# Mutating a minibinder against a Cyanovirin-N domain-containing protein

The target was a Cyanovirin-N domain-containing protein from Nectriaceae.

Target sequence: MKTTAMLIIAAFAGSVLSLEVKDASTPGGGTPGSPACLRQCLITISPVDGASTQRSDGFPGSCKEYATGQLKGINRSVDGGRLNINGVGGNLVIDFVKNGRDRRASFTNCKEAVFTGAQCSLKQGGCDKQAESG

Starting binder: MTKKERKRLEKILKILNKQFKILSEQQFKVEKQIDKVEAENNDKKEIARLEKILSTLFKQQDVVFQQIYVIVKILEAN

Predicted complex (target, then binder):
Amino acid sequence: MKTTAMLIIAAFAGSVLSLEVKDASTPGGGTPGSPACLRQCLITISPVDGASTQRSDGFPGSCKEYATGQLKGINRSVDGGRLNINGVGGNLVIDFVKNGRDRRASFTNCKEAVFTGAQCSLKQGGCDKQAESG
Amino acid sequence: MTKKERKRLEKILKILNKQFKILSEQQFKVEKQIDKVEAENNDKKEIARLEKILSTLFKQQDVVFQQIYVIVKILEAN
């Protein structure tokens, strides 16, 4: 079963990993019979040792689930790694594999994406970056 | 659900969000320390010790995350 997460872009302090999330939602579906707003995320993770791009497909569901900040986990196997994304209550957790080790990127105080007008668009930003100690 | 009950749940949610933030800061610090040890001397025994700590932090974060999830679902249903 596929699940999709939407993520507001946040920068990692001191990370060798770049993470980009784009709202790829399609207003009105693109296919007859599709929901009025198909929520989709494009997630790009660029490990330091390569230009590998990891992507998750759209979440089959409604824009209401996105607007409430309820994100279902995405589990992808990419080049021998895993990517899991979960979000709730303004918190976002991305589990991944780096150099054969389990790692986590955590974001807190994430704001809901804002949809305006007849378009499904995601305002980038709105998550606090993970705080650096000291 | 009453207004009083909702306010109580929202207060608990704020506490859980703060706990999750603290755990996430600790998790990030441990991951940075592992990277530092790897780069400086690749002391595999110290890395293994830190990985154990990190695994425990992940489990603690998972518990708090699940608690947040339950409360959010209750608030949404009411």

All structures and binding outcomes here were predicted by computer, not measured.

1. E31K+F58Y ranked about level with the starting binder, which remained the working design. Binder Tyr58 added a hydrogen bond to the backbone of target Arg104, while Lys31 lost the one Glu31 had made there. The gain and the loss may have cancelled out.

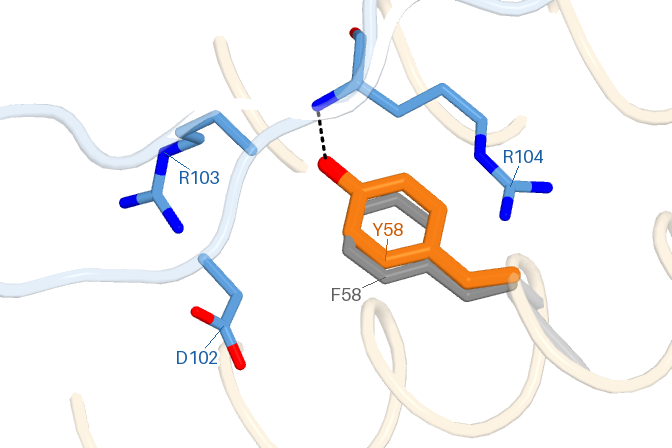
F58Y beside target Asp102, Arg103 and Arg104, with the old binder overlaid on the new pose (old side chain gray, new orange, target blue). In every panel, a dashed line is a polar contact in that particular model; some don't hold up in repeat predictions, and the text doesn't count them.

2. E51Q+F58Y ranked higher and became the working design. Binder Gln51 exchanged salt bridges with target Arg101 and Arg103 for a hydrogen bond to the Asp102 backbone, and Tyr58 again bonded to the target's Arg104 backbone. Binder Glu31 and Asp35 now paired with Arg103, which may have made up for the charge removed.

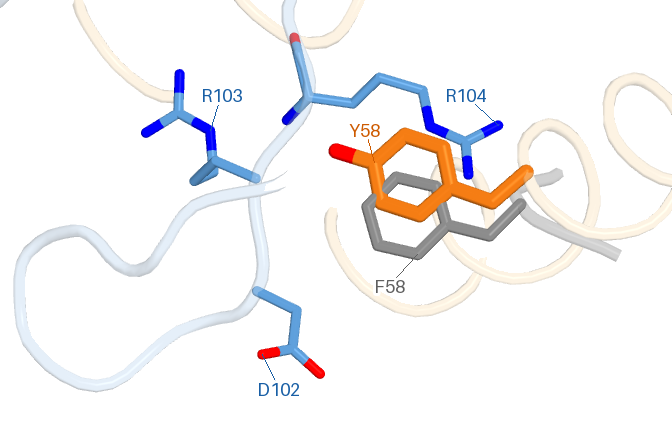
F58Y with target Asp102, Arg103 and Arg104.

3. E38Q+E76V ranked far lower. Binder Gln38 gave up a salt bridge with target Arg101 and a hydrogen bond to Asn99, and the binder's Glu31 also lost contacts. Val76 newly touched target Thr68, apparently a poor exchange for a charged anchor.

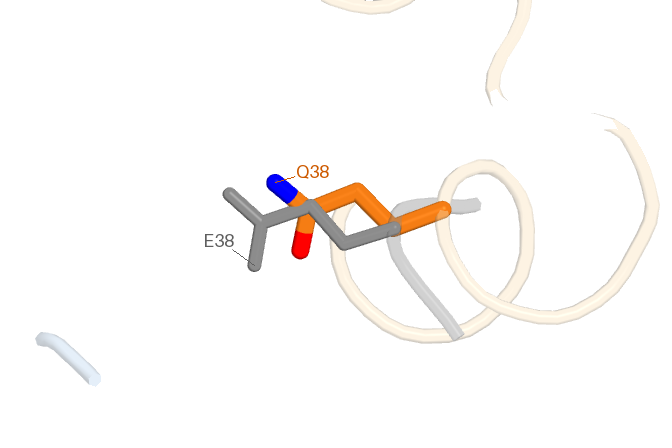
E38Q, with the old binder overlaid on the new pose.

4. With D35R+F65R, the design ranked far lower and could not be placed reliably on the target. Binder Asp35 had paired with target Lys98 and Arg103, and Phe65 had covered the patch around target Val88 and Val93. Arginine could plausibly be repelled at the first site and be too polar for the second.

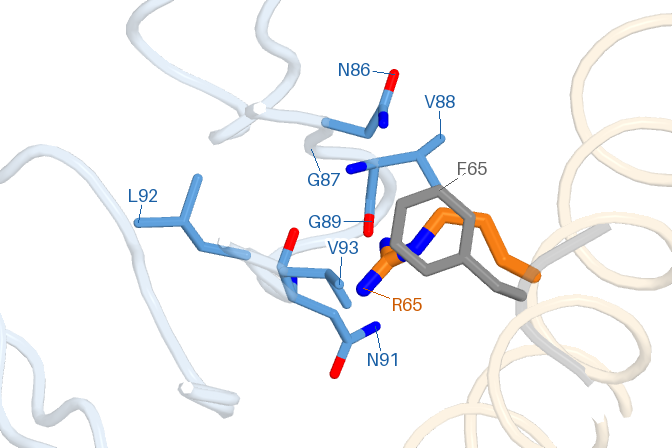
F65R overlaid on the earlier pose, near target Val88, Asn91 and Val93.

5. E25K+F28M ranked higher and was carried forward. Neither binder position had held a steady contact before, and afterwards Lys25 still had none while Met28 only grazed target Val16. The pose moved, but the contacts did not explain the gain.

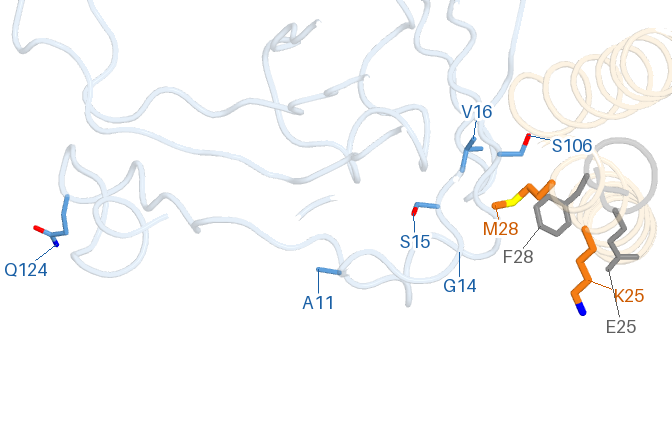
E25K+F28M with target residues including Ser15, Val16 and Ser106.

6. The pair F65L+V72A ranked much lower. Binder Leu65 kept target Val88 and Val93 and reached Asn91, but lost Asn86 and Gly87, while Ala72 no longer met Val88. Shrinking both side chains probably left this nonpolar surface less well covered.

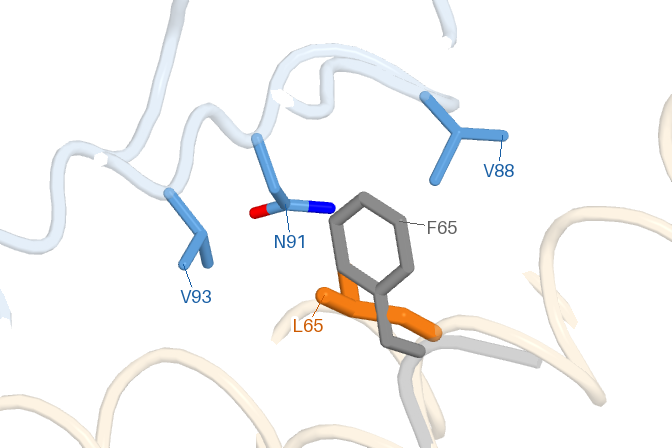
F65L near target Val88, Asn91 and Val93, with the old binder overlaid.

7. F20W+D35E ranked far lower, with no dependable pose to inspect. Binder Phe20 had rested against target Asn91, Val93 and Thr108, where tryptophan may have been too bulky. Glu35 kept the charge of Asp35, but its extra length may have disturbed the salt bridges.

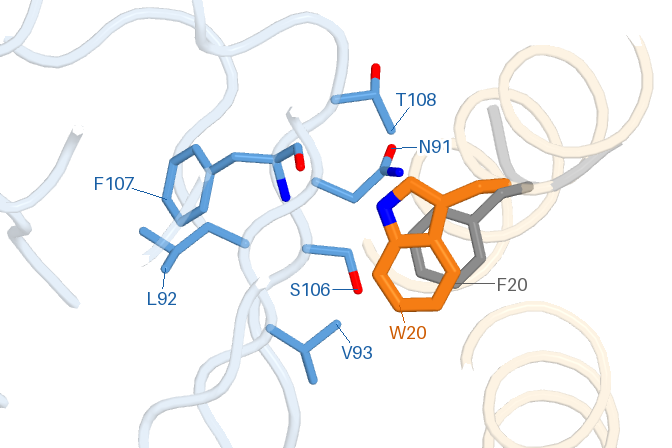
F20W overlaid on the earlier pose, near target Asn91, Val93 and Thr108.

8. Q27E+I34E ranked lower. Binder Glu27 still bonded to target Ser106 but no longer to the Arg104 backbone, consistent with losing glutamine's hydrogen-bond donor. Glu34 traded packing against target Arg103 for a salt bridge with Arg101, while binder Gln51 lost its bond to target Asp102.

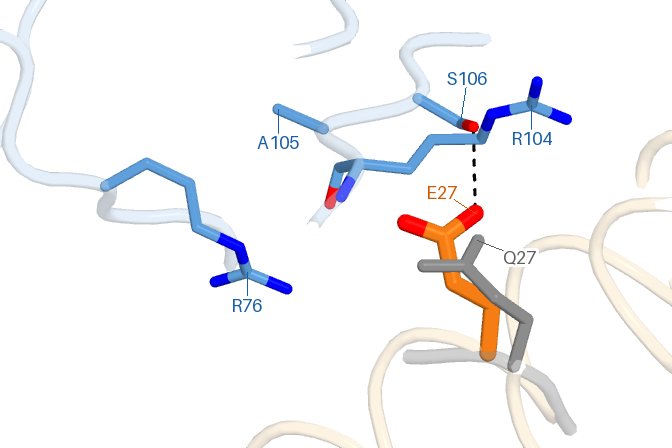
Q27E near target Arg104 and Ser106, with the old binder overlaid.

9. Combining Q27E+Q61F left the design ranked far lower, and its placement uncertain. Both binder glutamines had hydrogen-bonded to target Arg104 and Ser106. A phenylalanine side chain cannot form such bonds and glutamate can only accept them, so polar groups may have been left without partners.

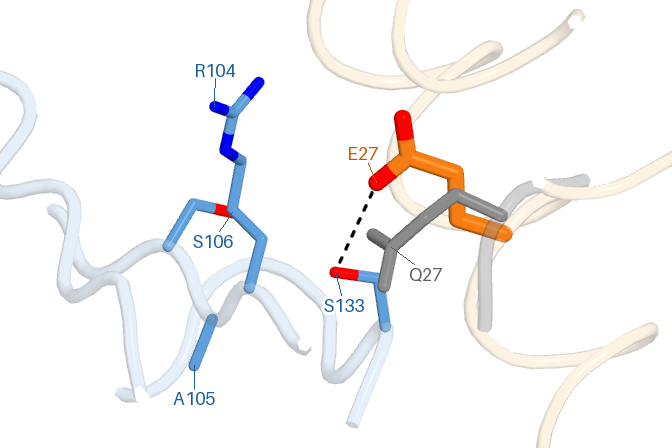
Q27E with target Arg104, Ala105, Ser106 and Ser133.

10. D35E+F65L ranked far lower than the working design. Binder Glu35 lost the salt bridges to target Lys98 and Arg103, and Leu65 retained only Val93 of the target patch that Phe65 had covered. Though chemically mild, the mutations appeared to loosen the charged and nonpolar regions together.

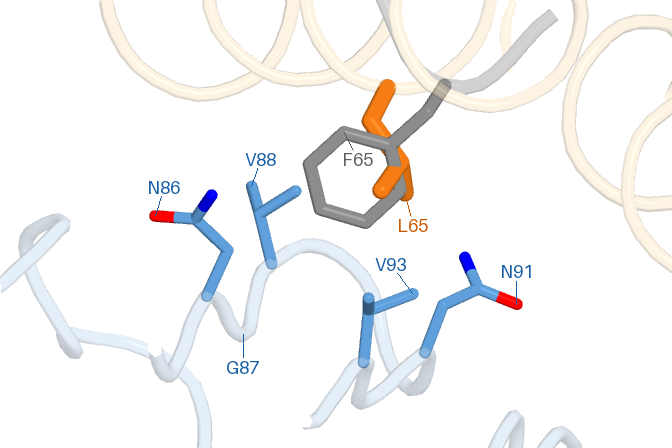
F65L with target Asn86, Gly87, Val88, Asn91 and Val93.

11. Q61H+F65T ranked much lower and gave no trustworthy pose. Binder His61 may have failed to reproduce glutamine's bonds to target Arg104 and Ser106. The small, polar Thr65 was probably also a poor cover for target Val88 and Val93.

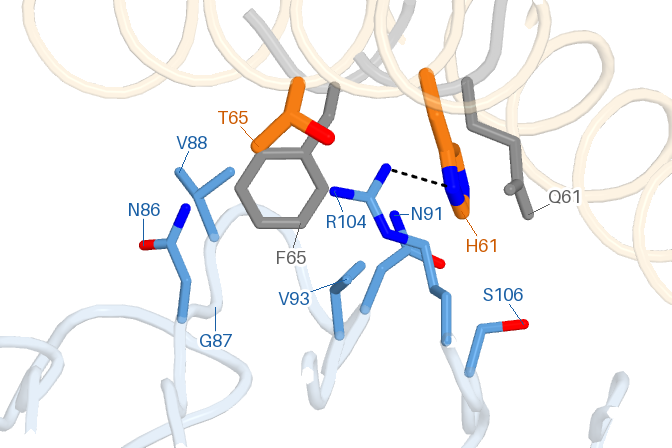
Q61H+F65T with target residues including Val88, Val93, Arg104 and Ser106.

12. The variant I34L+D35E ranked far lower. Binder Ile34 had leaned on target Arg103, whereas Leu34 merely brushed Arg101. Glu35 again found no lasting partner, suggesting that this binder position depended on side-chain length as well as charge.

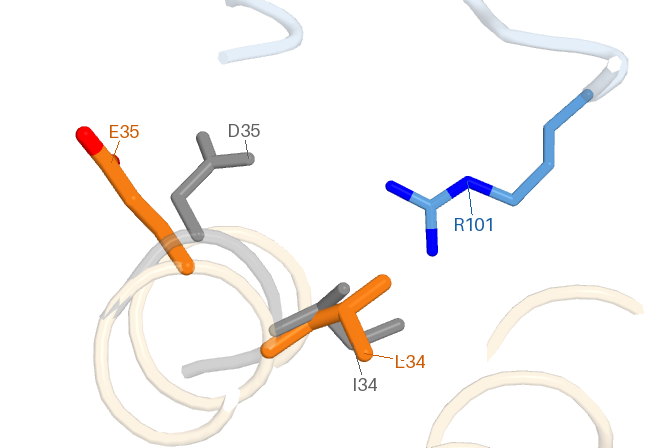
I34L+D35E near target Arg101, with the old binder overlaid.

13. M28Y+Y58K ranked far lower. Binder Lys58 stayed against target Arg104 but lost tyrosine's packing on Arg103, and Tyr28 lost a faint contact with target Val16. Binder Asp35 also parted from target Lys98. A positive side chain was probably unwelcome beside arginines, against which an aromatic ring can lie comfortably.

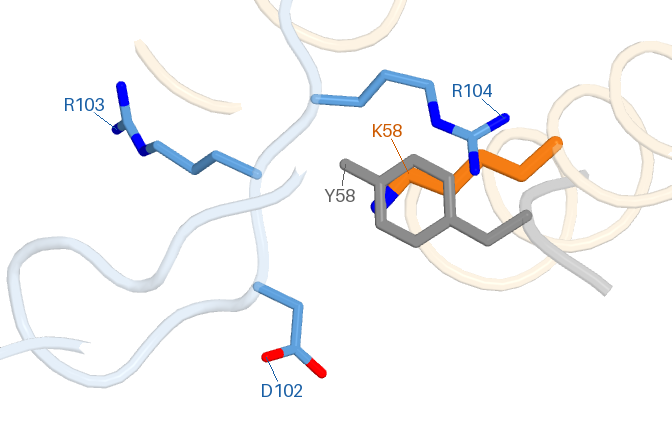
Y58K with target Asp102, Arg103 and Arg104.

14. With D35Y+I68Q the design ranked far lower, and no reliable complex emerged. The binder gave up the acid that had paired with target Lys98 and Arg103, along with a nonpolar side chain against Val88. Either loss could have been responsible.

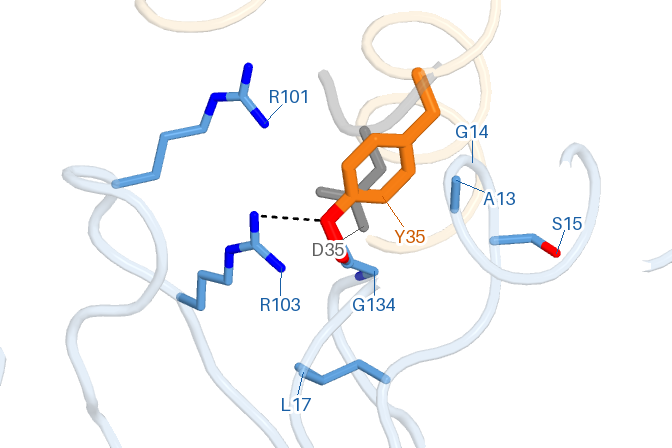
D35Y with target residues including Ser15, Arg101 and Arg103.

15. F20L+D35Y ranked much lower. Binder Leu20 kept target Asn91 but lost Val93 and Thr108, and Tyr35 lay against target Val16 in place of the former salt bridges. Binder Gln27 also lost its bond to target Ser106, and new backbone bonds elsewhere apparently did not compensate.

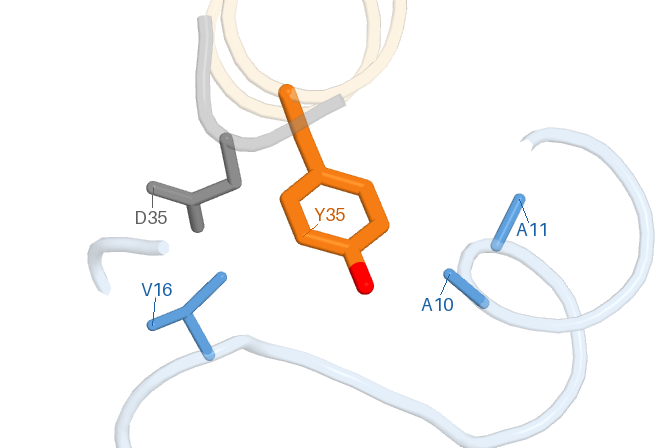
D35Y near target Ala10, Ala11 and Val16, with the old binder overlaid.

16. E31K+Y69K ranked higher and became the working design. Binder Lys31 lost the salt bridge to target Arg103 but still packed there and, unlike in variant 1, kept the bond to the Arg104 backbone. Lys69 touched target Val88 as tyrosine had. The shifted pose, which gave binder Ser24 a bond to target Ser106 but cost Gln27 its Arg104 contacts, may have helped overall; neither mutation could be credited alone.

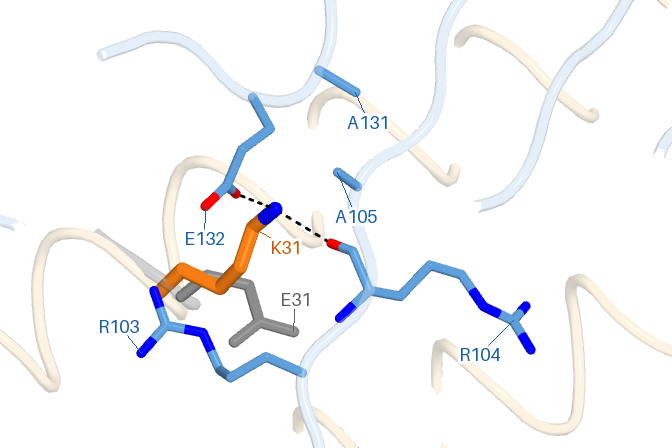
E31K near target Arg103, Arg104 and Glu132, with the old binder overlaid.

17. A48K+Q51E ranked far lower. Binder Lys48 made no steady contact, while Glu51 regained salt bridges to target Arg101 and Arg103 at the expense of the Asp102 backbone bond. Binder Asp35 lost its own salt bridges, suggesting that the acids competed for the same basic patch.

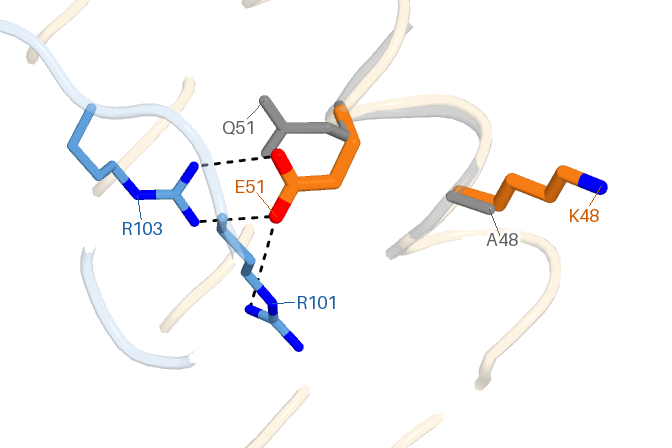
A48K+Q51E near target Arg101 and Arg103, with the old binder overlaid.

18. A48K+F65M ranked higher and was kept. Binder Lys48 again had no steady partner. Met65 lost target Asn86 but held Gly87, Val88 and Val93, and binder Phe20 gained contact with target Ser106. Flexible, unbranched methionine may have fitted this patch better than leucine, although neither was tried alone.

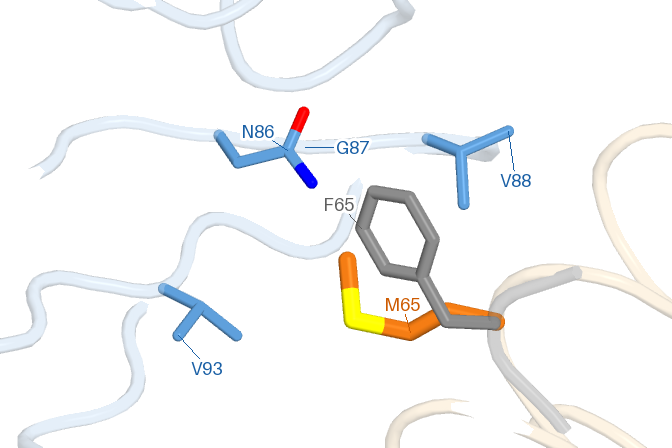
F65M with target Asn86, Gly87, Val88 and Val93.

19. F20W+L54Q ranked far lower and lacked a convincing pose. Binder Phe20 had sat among target Asn91, Val93, Ser106 and Gln130, while Leu54 had only skimmed target Asp102 and Arg103. As in variant 7, tryptophan may have crowded the site, though the polar Gln54 could also have contributed.

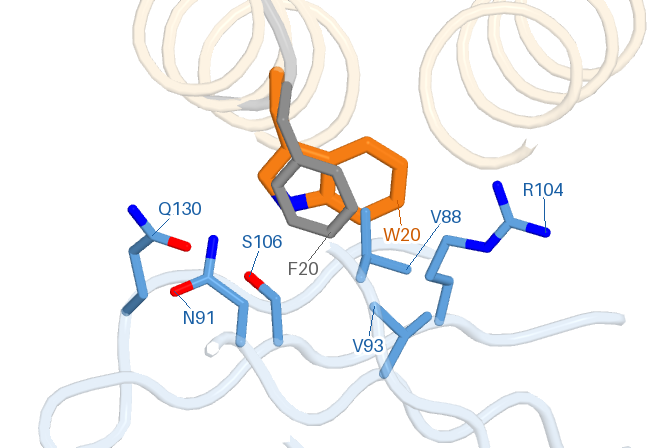
F20W with target residues including Asn91, Val93, Ser106 and Gln130.

The best design was variant 18, carrying E25K+F28M+E31K+A48K+E51Q+F58Y+F65M+Y69K. It ranked far higher than the start in predicted binding, and its interface was modelled with confidence.

Final binder: MTKKERKRLEKILKILNKQFKILSKQQMKVKKQIDKVEAENNDKKEIKRLQKILSTLYKQQDVVMQQIKVIVKILEAN

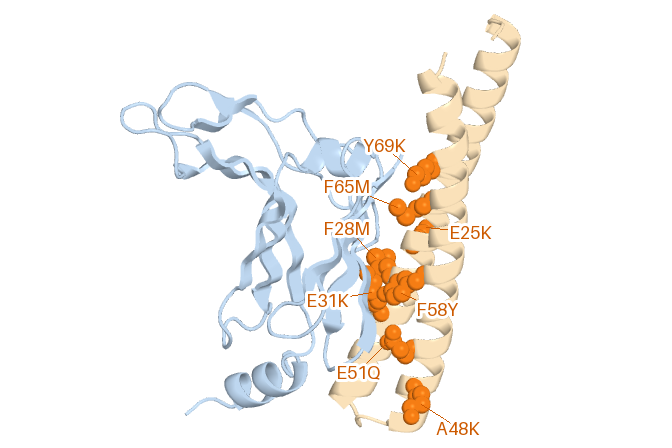
The final complex, with the target pale blue, the binder pale orange and the mutated side chains as orange spheres.

The predictions favored a binder that met the target's basic patch of Lys98, Arg101 and Arg103 with well-placed acids: a short Asp35 and a charged Glu38, alongside a neutral Gln51. Along target Arg103, Arg104 and Ser106, they favored an aromatic Tyr58 and polar partners at binder Ser24, Lys31, Gln61 and Asp62. Over target Val88 and Val93, they favored nonpolar side chains of fitting size and shape, namely binder Phe20, Met65 and Ile68.

Because mutations came in pairs, the lessons for single binder positions remained inferences. The predictions disfavored every variant that replaced Asp35, even with glutamate, or that replaced Phe20 or Gln61. They also argued against extra acids at positions 27, 34 and 51, loss of the charge at 38, lysine at 58, and leucine, threonine or arginine at 65.